Substitutions in a minibinder against a Sphingomonadaceae type VI secretion protein

Target, a type VI secretion protein from Sphingomonadaceae: MTARLFGKLPAHGDFVARGCSGEERAALDSWLTESMEQAQRHFGAAFAERFDIAQPWIGEGLGVSGIIAASQDAAGRRYPLILLGAQRDGLDDLAYAAIAERWDADRVVEALGPGASGPVTRWSPLDGREARDDAFPLDIVTAMLSDTVA

Starting binder, 65 residues: SREALIERAIELFDQAMREDPEFGRDYLSGMGWPRDSFPKMSEAQLRFAIRQLERLLEKIREAAQ

Modelled complex:
Amino acid sequence: MTARLFGKLPAHGDFVARGCSGEERAALDSWLTESMEQAQRHFGAAFAERFDIAQPWIGEGLGVSGIIAASQDAAGRRYPLILLGAQRDGLDDLAYAAIAERWDADRVVEALGPGASGPVTRWSPLDGREARDDAFPLDIVTAMLSDTVA
Amino acid sequence: SREALIERAIELFDQAMREDPEFGRDYLSGMGWPRDSFPKMSEAQLRFAIRQLERLLEKIREAAQ
């Protein structure tokens, strides 16, 4: 079983998906598209700046670890990257390397290693803000962009 | 302090650009973190960015071996 990937990577000109069923891809697409639209409405002109510096959030479920990160395609069109695998350690570094160093989707899946089939049930920020106990929290992108300035 | 974290992030960014400008430019075009992004980040965002910049420098130095 391959690791699961959905969203955008700078190395690709359009959406990418790996290891996802058609049903899962449709669910991820619907969730993230709606979440992006909510955040765009909420932040207006500030959306792009906040999105580009947003920290990733970590997903957890039974036997599954995930990450959602602010990303973009080769044309610079903003959309999150979702990675789901069996291991938590280094997942944020891997996602960030893939985006920053322009890895293609196959390289990302190879680096993720063993896949996991379970759903994410909780999304947590790195900065100690409140997590979401939901597989598809509608406000995930809004929450990612709502960091506290010190 | 947040100001100290900003200075650290800029220092690392500038160092990476000096050591490998071509690799540093690829980083910029992939991430969307131009040099002027760091003063806009929270302390939490800055700590994350600093870790990624340190990793970038490690990668640059390993490739130079």
């Amino acid at each position: 079983m391959t690791a699961r990937l959905f969203g955008k990577l700078p190395a690709h000109g359009d959406f990418v998906a790996r290891g996802c069923s058609g049903e899962e891809r449709a669910a991820l697409d619907s969730w993230l598209t709606e979440s992006m639209e909510q955040a765009q409405r909420h932040f207006g002109a500030a959306f792009a700046e906040r999105f580009d510096i947003a920290q990733p959030w970590i997903g957890e479920g039974l036997g599954v670890s995930g990450i959602i990160a602010a990303s973009q395609d080769a044309a610079g069109r903003r959309y999150p990257l979702i990675l789901l695998g069996a291991q938590r350690d280094g997942l944020d570094d891997l996602a960030y390397a893939a985006i920053a160093e322009r890895w293609d989707a196959d390289r990302v899946v190879e680096a993720l290693g063993p896949g996991a089939s379970g759903p994410v049930t909780r999304w947590s920020p790195l900065d100690g803000r409140e997590a979401r106990d939901d597989a598809f929290p509608l406000d995930i992108v809004t929450a990612m962009l709502s960091d506290t300035v010190a | 302090s947040r100001e100290a974290l900003i200075e650290r992030a800029i220092e690392l960014f500038d160092q990476a650009m000096r050591e490998d400008p071509e690799f540093g430019r690829d980083y910029l075009s992939g991430m969307g973190w131009p040099r002027d992004s760091f003063p806009k980040m929270s302390e939490a965002q800055l700590r994350f960015a600093i870790r990624q910049l340190e990793r970038l420098l490690e990668k640059i130095r390993e490739a130079a071996q």

The site centred on a target helix bearing hydrophobic Y96, I99 and A100, flanked by acidic D92, D93 and E101, and extended to the target segment from E49 to P56. The binder approached mainly through helices 2 and 4. All structures and outcomes described here were predicted by computation, and none was measured.

Each variant was compared with the reference, the best design at that point. Residues belong to the binder unless marked as the target's.

1. F48M/Q52R changed helix 4 of the starting design. F48 lay against target Q55, P56, D92, Y96 and L126, while Q52 hydrogen-bonded to target D93 and touched target Y96. With both installed, the binder was predicted to be far inferior, and no reliable complex emerged. Loss of the ring, the hydrogen bond or both may have been responsible.

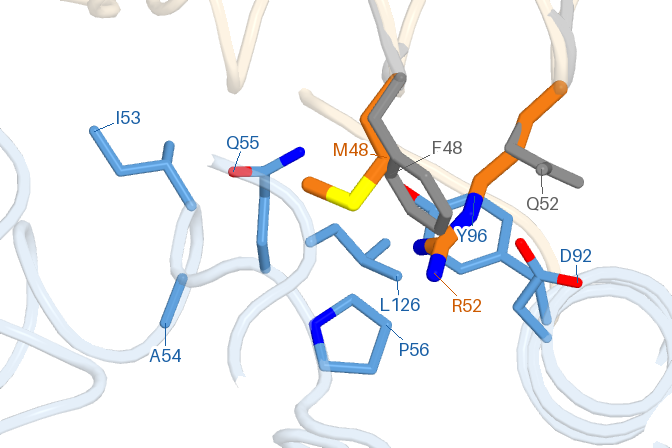
F48M/Q52R overlaid on the reference pose near target Q55, D92 and Y96, with old side chains gray, new ones orange and target residues blue. Dashes in these pictures mark polar contacts in a single prediction; a bond that most other predictions lack is treated as absent in the text.

2. G30N added a side chain in helix 2, where glycine had only grazed target P10, Q72, I99, A100 and R102. The substitution was predicted to be highly beneficial for binding and entered the reference. N30 rested against target P10, A100 and R102 and hydrogen-bonded to target R102 and the target A100 backbone, while its own backbone bonded to target Q72. Filling this space with a small amide apparently outweighed the loss of contact between W33 and target Y96.

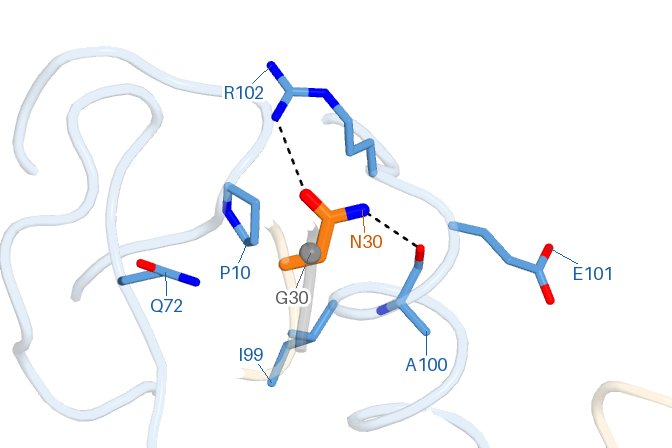
G30N beside target P10, Q72, A100 and R102.

3. M31F/Q45L replaced M31 in helix 2, then touching target Y96 and A100, and Q45 in helix 4, which contacted target I53, Q55 and D147 and hydrogen-bonded to the target I53 backbone. The variant was computed to bind far less strongly than the reference and could not be placed with confidence. Leucine cannot form that side-chain bond, although the rigid ring at position 31 may also have contributed.

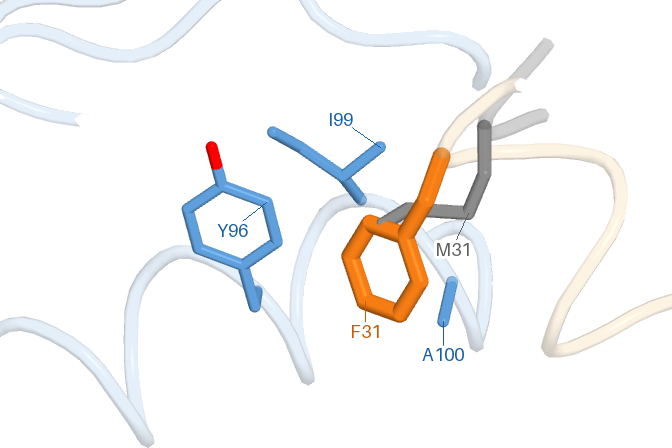
M31F beside target Y96, I99 and A100.

4. M31V/A44G shortened the same methionine and removed the methyl group of A44 in helix 4, whose backbone hydrogen-bonded to target Q55. The resulting binder was predicted to be superior and became the reference. V31 touched only target A100 and G44 scarcely reached target Q55, but W33 regained target Y96. A smaller neighbour may have let the tryptophan settle, though neither substitution was tested alone.

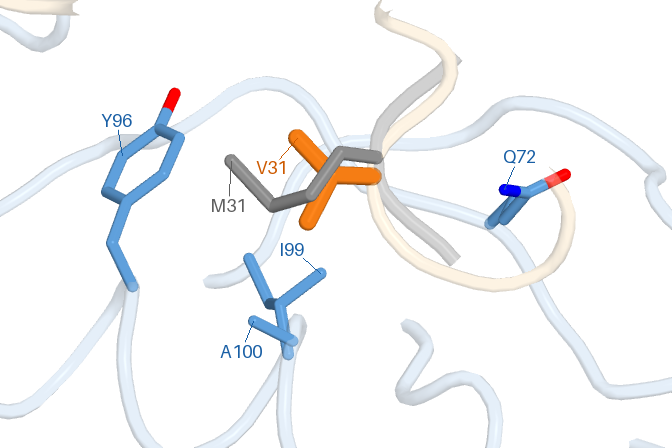
M31V near target Q72, Y96, I99 and A100.

5. S29L/W33M altered S29 in helix 2, whose backbone bonded to target Q72, and loop residue W33, which touched target Y96 and hydrogen-bonded to the target D52 backbone. The pair was predicted to be severely detrimental, leaving no dependable binding pose. Methionine has neither the flat face nor the NH donor of an indole, a plausible cause that could not be separated from the serine replacement.

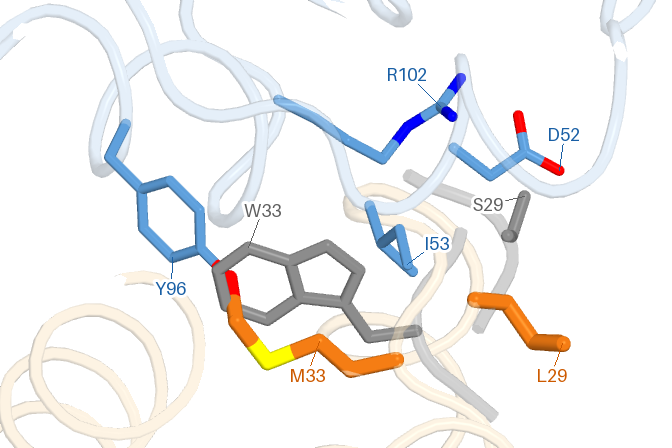
S29L/W33M with target D52, I53, Y96 and R102.

6. V31F/Q52Y put aromatic rings in place of V31, next to target A100, and Q52, the partner of target D93 and Y96. Modelled binding was much weaker than for the reference, and the complex was uncertain. Two large rings may have crowded the same target helix, and tyrosine was unlikely to reproduce the glutamine's hydrogen-bond geometry.

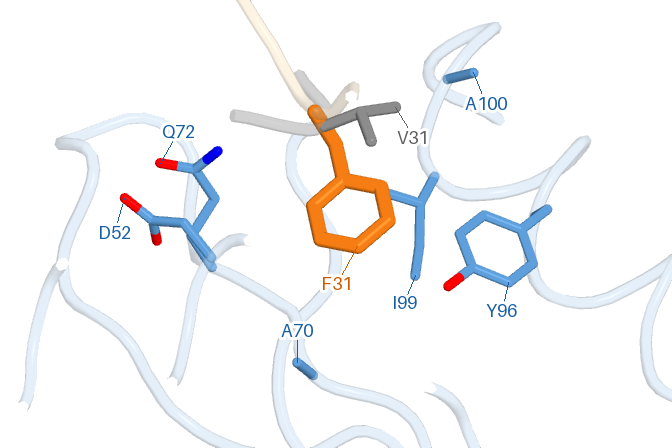
V31F among target D52, A70, Q72, Y96, I99 and A100.

7. Q45L/A49M removed the amide that bonded to the target I53 backbone and enlarged A49, a helix 4 residue without persistent target contact. With these installed, the binder was expected to be far inferior, and its placement was unresolved. This repeated the outcome of Q45L with a different partner, suggesting, without proving, that the glutamine mattered.

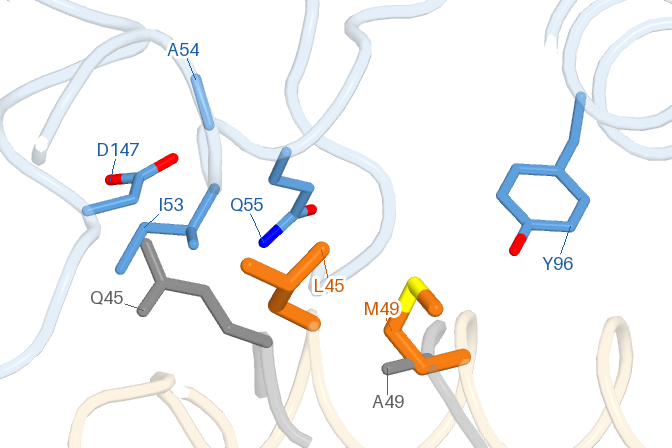
Q45L/A49M near target I53, A54, Q55, Y96 and D147.

8. Y27A/F48I removed two rings: Y27 in helix 2, lying on target A100, and F48, spanning target Q55, P56, D92, Y96 and L126. The pair was predicted to benefit binding and was carried forward. A27 still reached target A100, whereas I48 lost target P56 and D92. Elsewhere, F23 met target E101, D26 formed a salt bridge with target R102, and N30 reached target I99. These gains suggested that helix 2 sat better without the tyrosine.

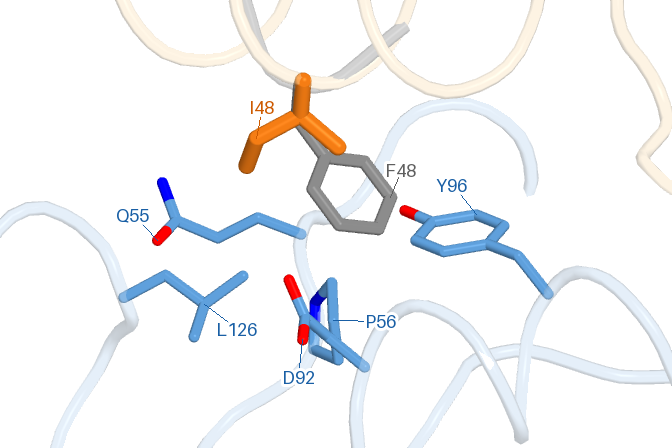
F48I against target Q55, P56, D92, Y96 and L126.

9. M41S/R51N replaced loop residue M41, which rested on target I53, and R51 in helix 4, which formed a salt bridge with target D93. The variant was predicted to bind far more weakly than the reference and gave no trustworthy complex. The short, neutral replacements probably sacrificed both a hydrophobic contact and a charge pair, with their separate costs unknown.

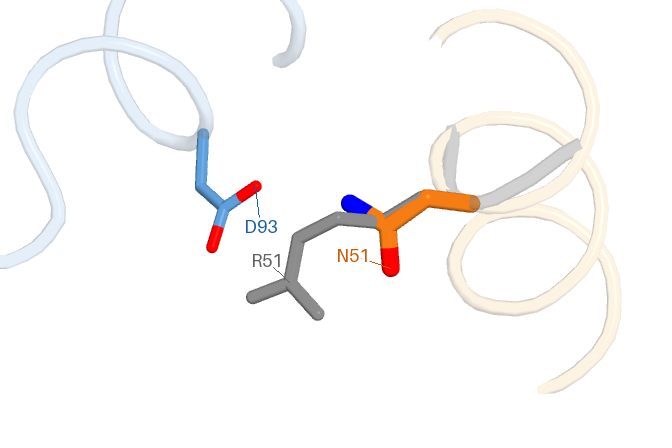
R51N overlaid on the reference pose beside target D93.

10. S29N/G32A changed S29, backbone-bonded to target Q72, and loop residue G32, which only brushed target D52 and Q72. The binder carrying both was computed to be far inferior, with no well-defined pose. The earlier contacts did not explain so large an effect. The turn after helix 2 may have required backbone angles that favor glycine.

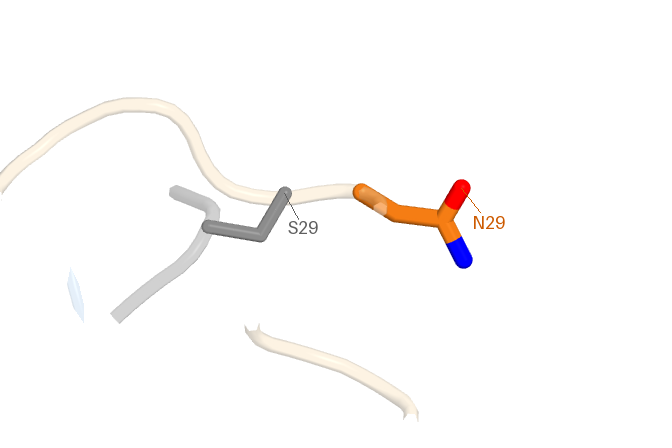
S29N overlaid on the reference pose, with no target residue close enough to draw.

11. D26P/N30A altered two helix 2 residues. D26 paired with target R102, while N30 contacted target P10, I99 and A100 and hydrogen-bonded to target Q72 and A100. The substitutions were predicted to be strongly detrimental, and no credible complex was obtained. Alanine lacked the amide introduced in variant 2, and proline, having no backbone NH, may have distorted the helix.

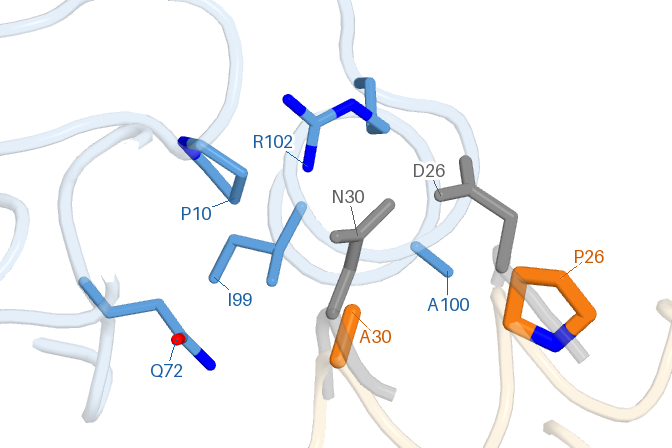
D26P/N30A with target P10, Q72, I99, A100 and R102.

12. D26P/A27Y again replaced the partner of target R102, and restored tyrosine where A27 touched target A100. Computed binding fell far below that of the reference. P26 made no lasting target contact, while Y27 touched target A100 and E101 and R51 gained a salt bridge with target D92. S29 lost its bond to target Q72, and N30 lost target P10 and I99, consistent with either substitution unseating helix 2.

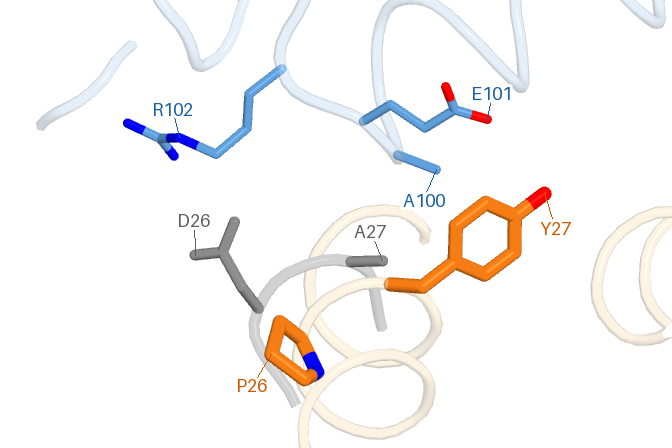
D26P/A27Y beside target A100, E101 and R102.

13. V31L/I48F lengthened V31, which touched only target A100, and restored the ring at position 48, where isoleucine contacted target Q55, Y96 and L126. With both installed, the binder was predicted to be superior, and it became the reference. L31 covered target Y96, I99 and A100, and F48 recovered target P56 and D92. L56 also reached target A100. Fuller packing seemed to outweigh the loss of the salt bridge between D26 and target R102.

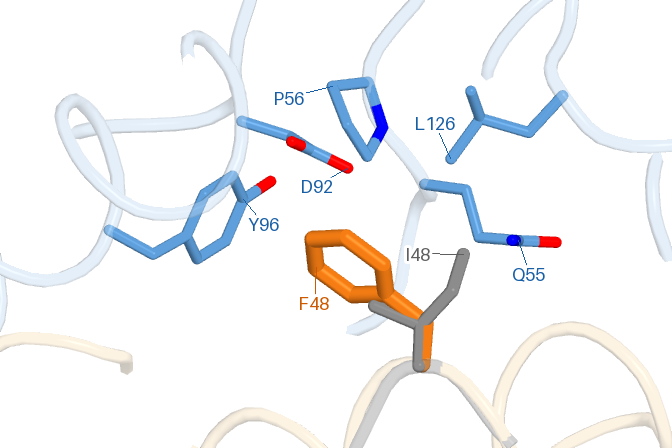
I48F against target Q55, P56, D92, Y96 and L126.

14. N30F/L31F replaced N30, hydrogen-bonded to the target A100 backbone, and L31, seated on target Y96, I99 and A100. The pair was predicted to harm binding greatly. F30 touched target P10, Q72 and R102 and kept its backbone bond to target Q72, but the bond to target A100 disappeared. F31 retained the leucine's partners, while L56 lost target A100. Added bulk apparently could not replace a well-placed polar group.

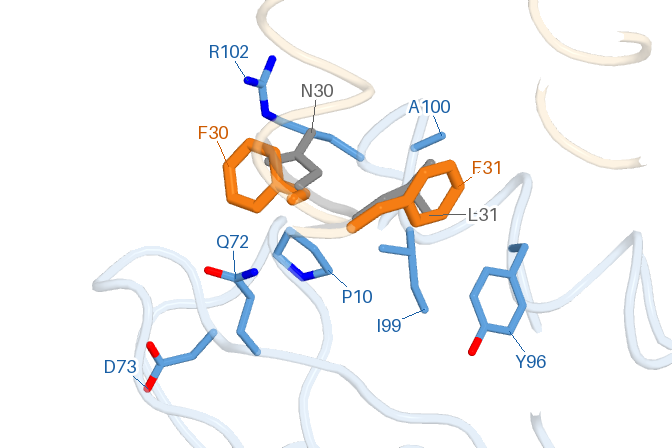
N30F/L31F among target P10, Q72, Y96, I99, A100 and R102.

15. G32F/K40N changed the loop glycine near target D52 and Q72, and K40 in helix 3, which formed a salt bridge with target E49. The variant was expected to bind less strongly than the reference. F32 contacted target D52, Q72, G76 and R78, but N40 only skimmed target I53 and V149, and L56 left target A100. The lost charge pair may have cost more than the ring supplied. Since a pose survived, glycine at position 32 was not strictly required, weakening the explanation offered for variant 10.

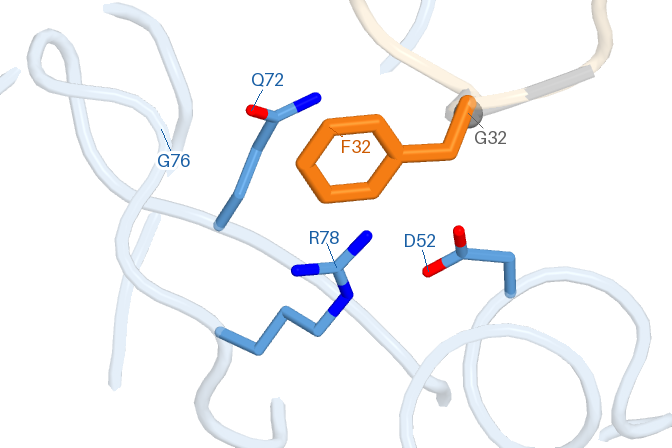
G32F near target D52, Q72, G76 and R78.

16. F13W/Q15A altered two helix 1 residues with no sustained target contact. The resulting binder was predicted to be about equivalent, and the reference was retained. Neither new residue engaged the target, which probably explained the tolerance. D26 and N30 gained contacts with target R102, including a salt bridge from D26, while L56 lost target A100.

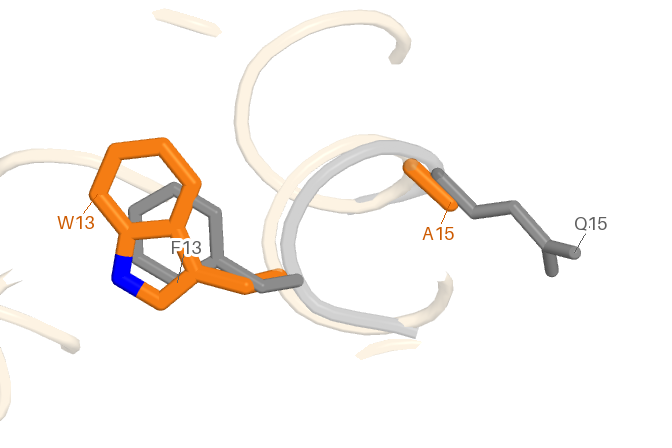
F13W/Q15A, with no target residue near enough to show.

17. D26I/L31F replaced D26, by then only grazing target A100, and L31, which covered target Y96, I99 and A100. The pair was predicted to be detrimental. I26 hardly met target R102, and F31 kept the leucine's partners. N30 gained a hydrogen bond to the target I99 backbone, but N30 and L56 no longer packed against target A100, nor W33 against target Y96. The ring may have displaced its neighbours, although F31 was never tested alone.

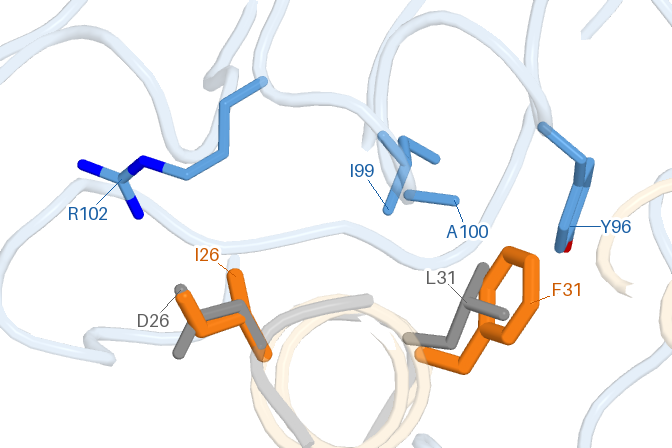
D26I/L31F beside target Y96, I99, A100 and R102.

The best design overall was variant 13, which differed from the start by Y27A/G30N/M31L/A44G. It was predicted to bind far better than the starting binder, with a confidently modelled interface.

Final binder: SREALIERAIELFDQAMREDPEFGRDALSNLGWPRDSFPKMSEGQLRFAIRQLERLLEKIREAAQ

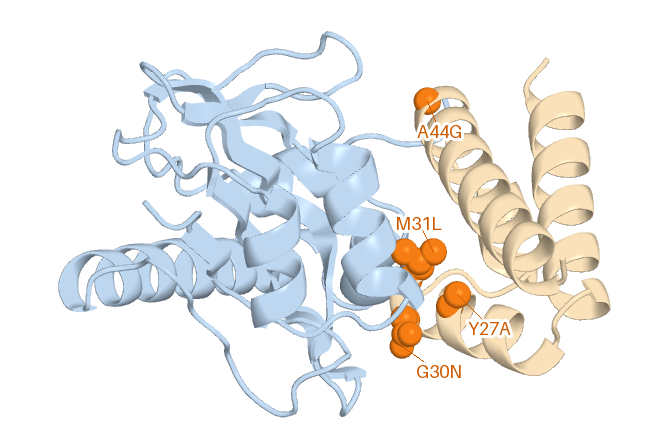
The final complex, with the target pale blue, the binder pale orange and side chains differing from the start as orange spheres.

The predictions favored a binder that covered target Y96, I99 and A100 with closely fitting side chains and surrounded them with polar contacts. The clearest preference was asparagine at position 30, bonded to the target backbone. Other preferences rested on paired substitutions: a small residue at 27, an aliphatic one such as leucine at 31, tryptophan at 33, and phenylalanine at 48, where isoleucine was also accommodated. Glycine was accepted at 44.

Around this core, the favored designs kept M41 on target I53, glutamines at 45 and 52 bonded to target I53 and D93, and basic residues at 40, 51 and 59 facing target E49, D93 and E101, respectively, although 59 was never varied. The predictions disfavored variants with proline at 26, larger residues at 29, phenylalanine at 30 or 31, or replacements for the glutamines and salt-bridging residues at 40, 45, 51 and 52.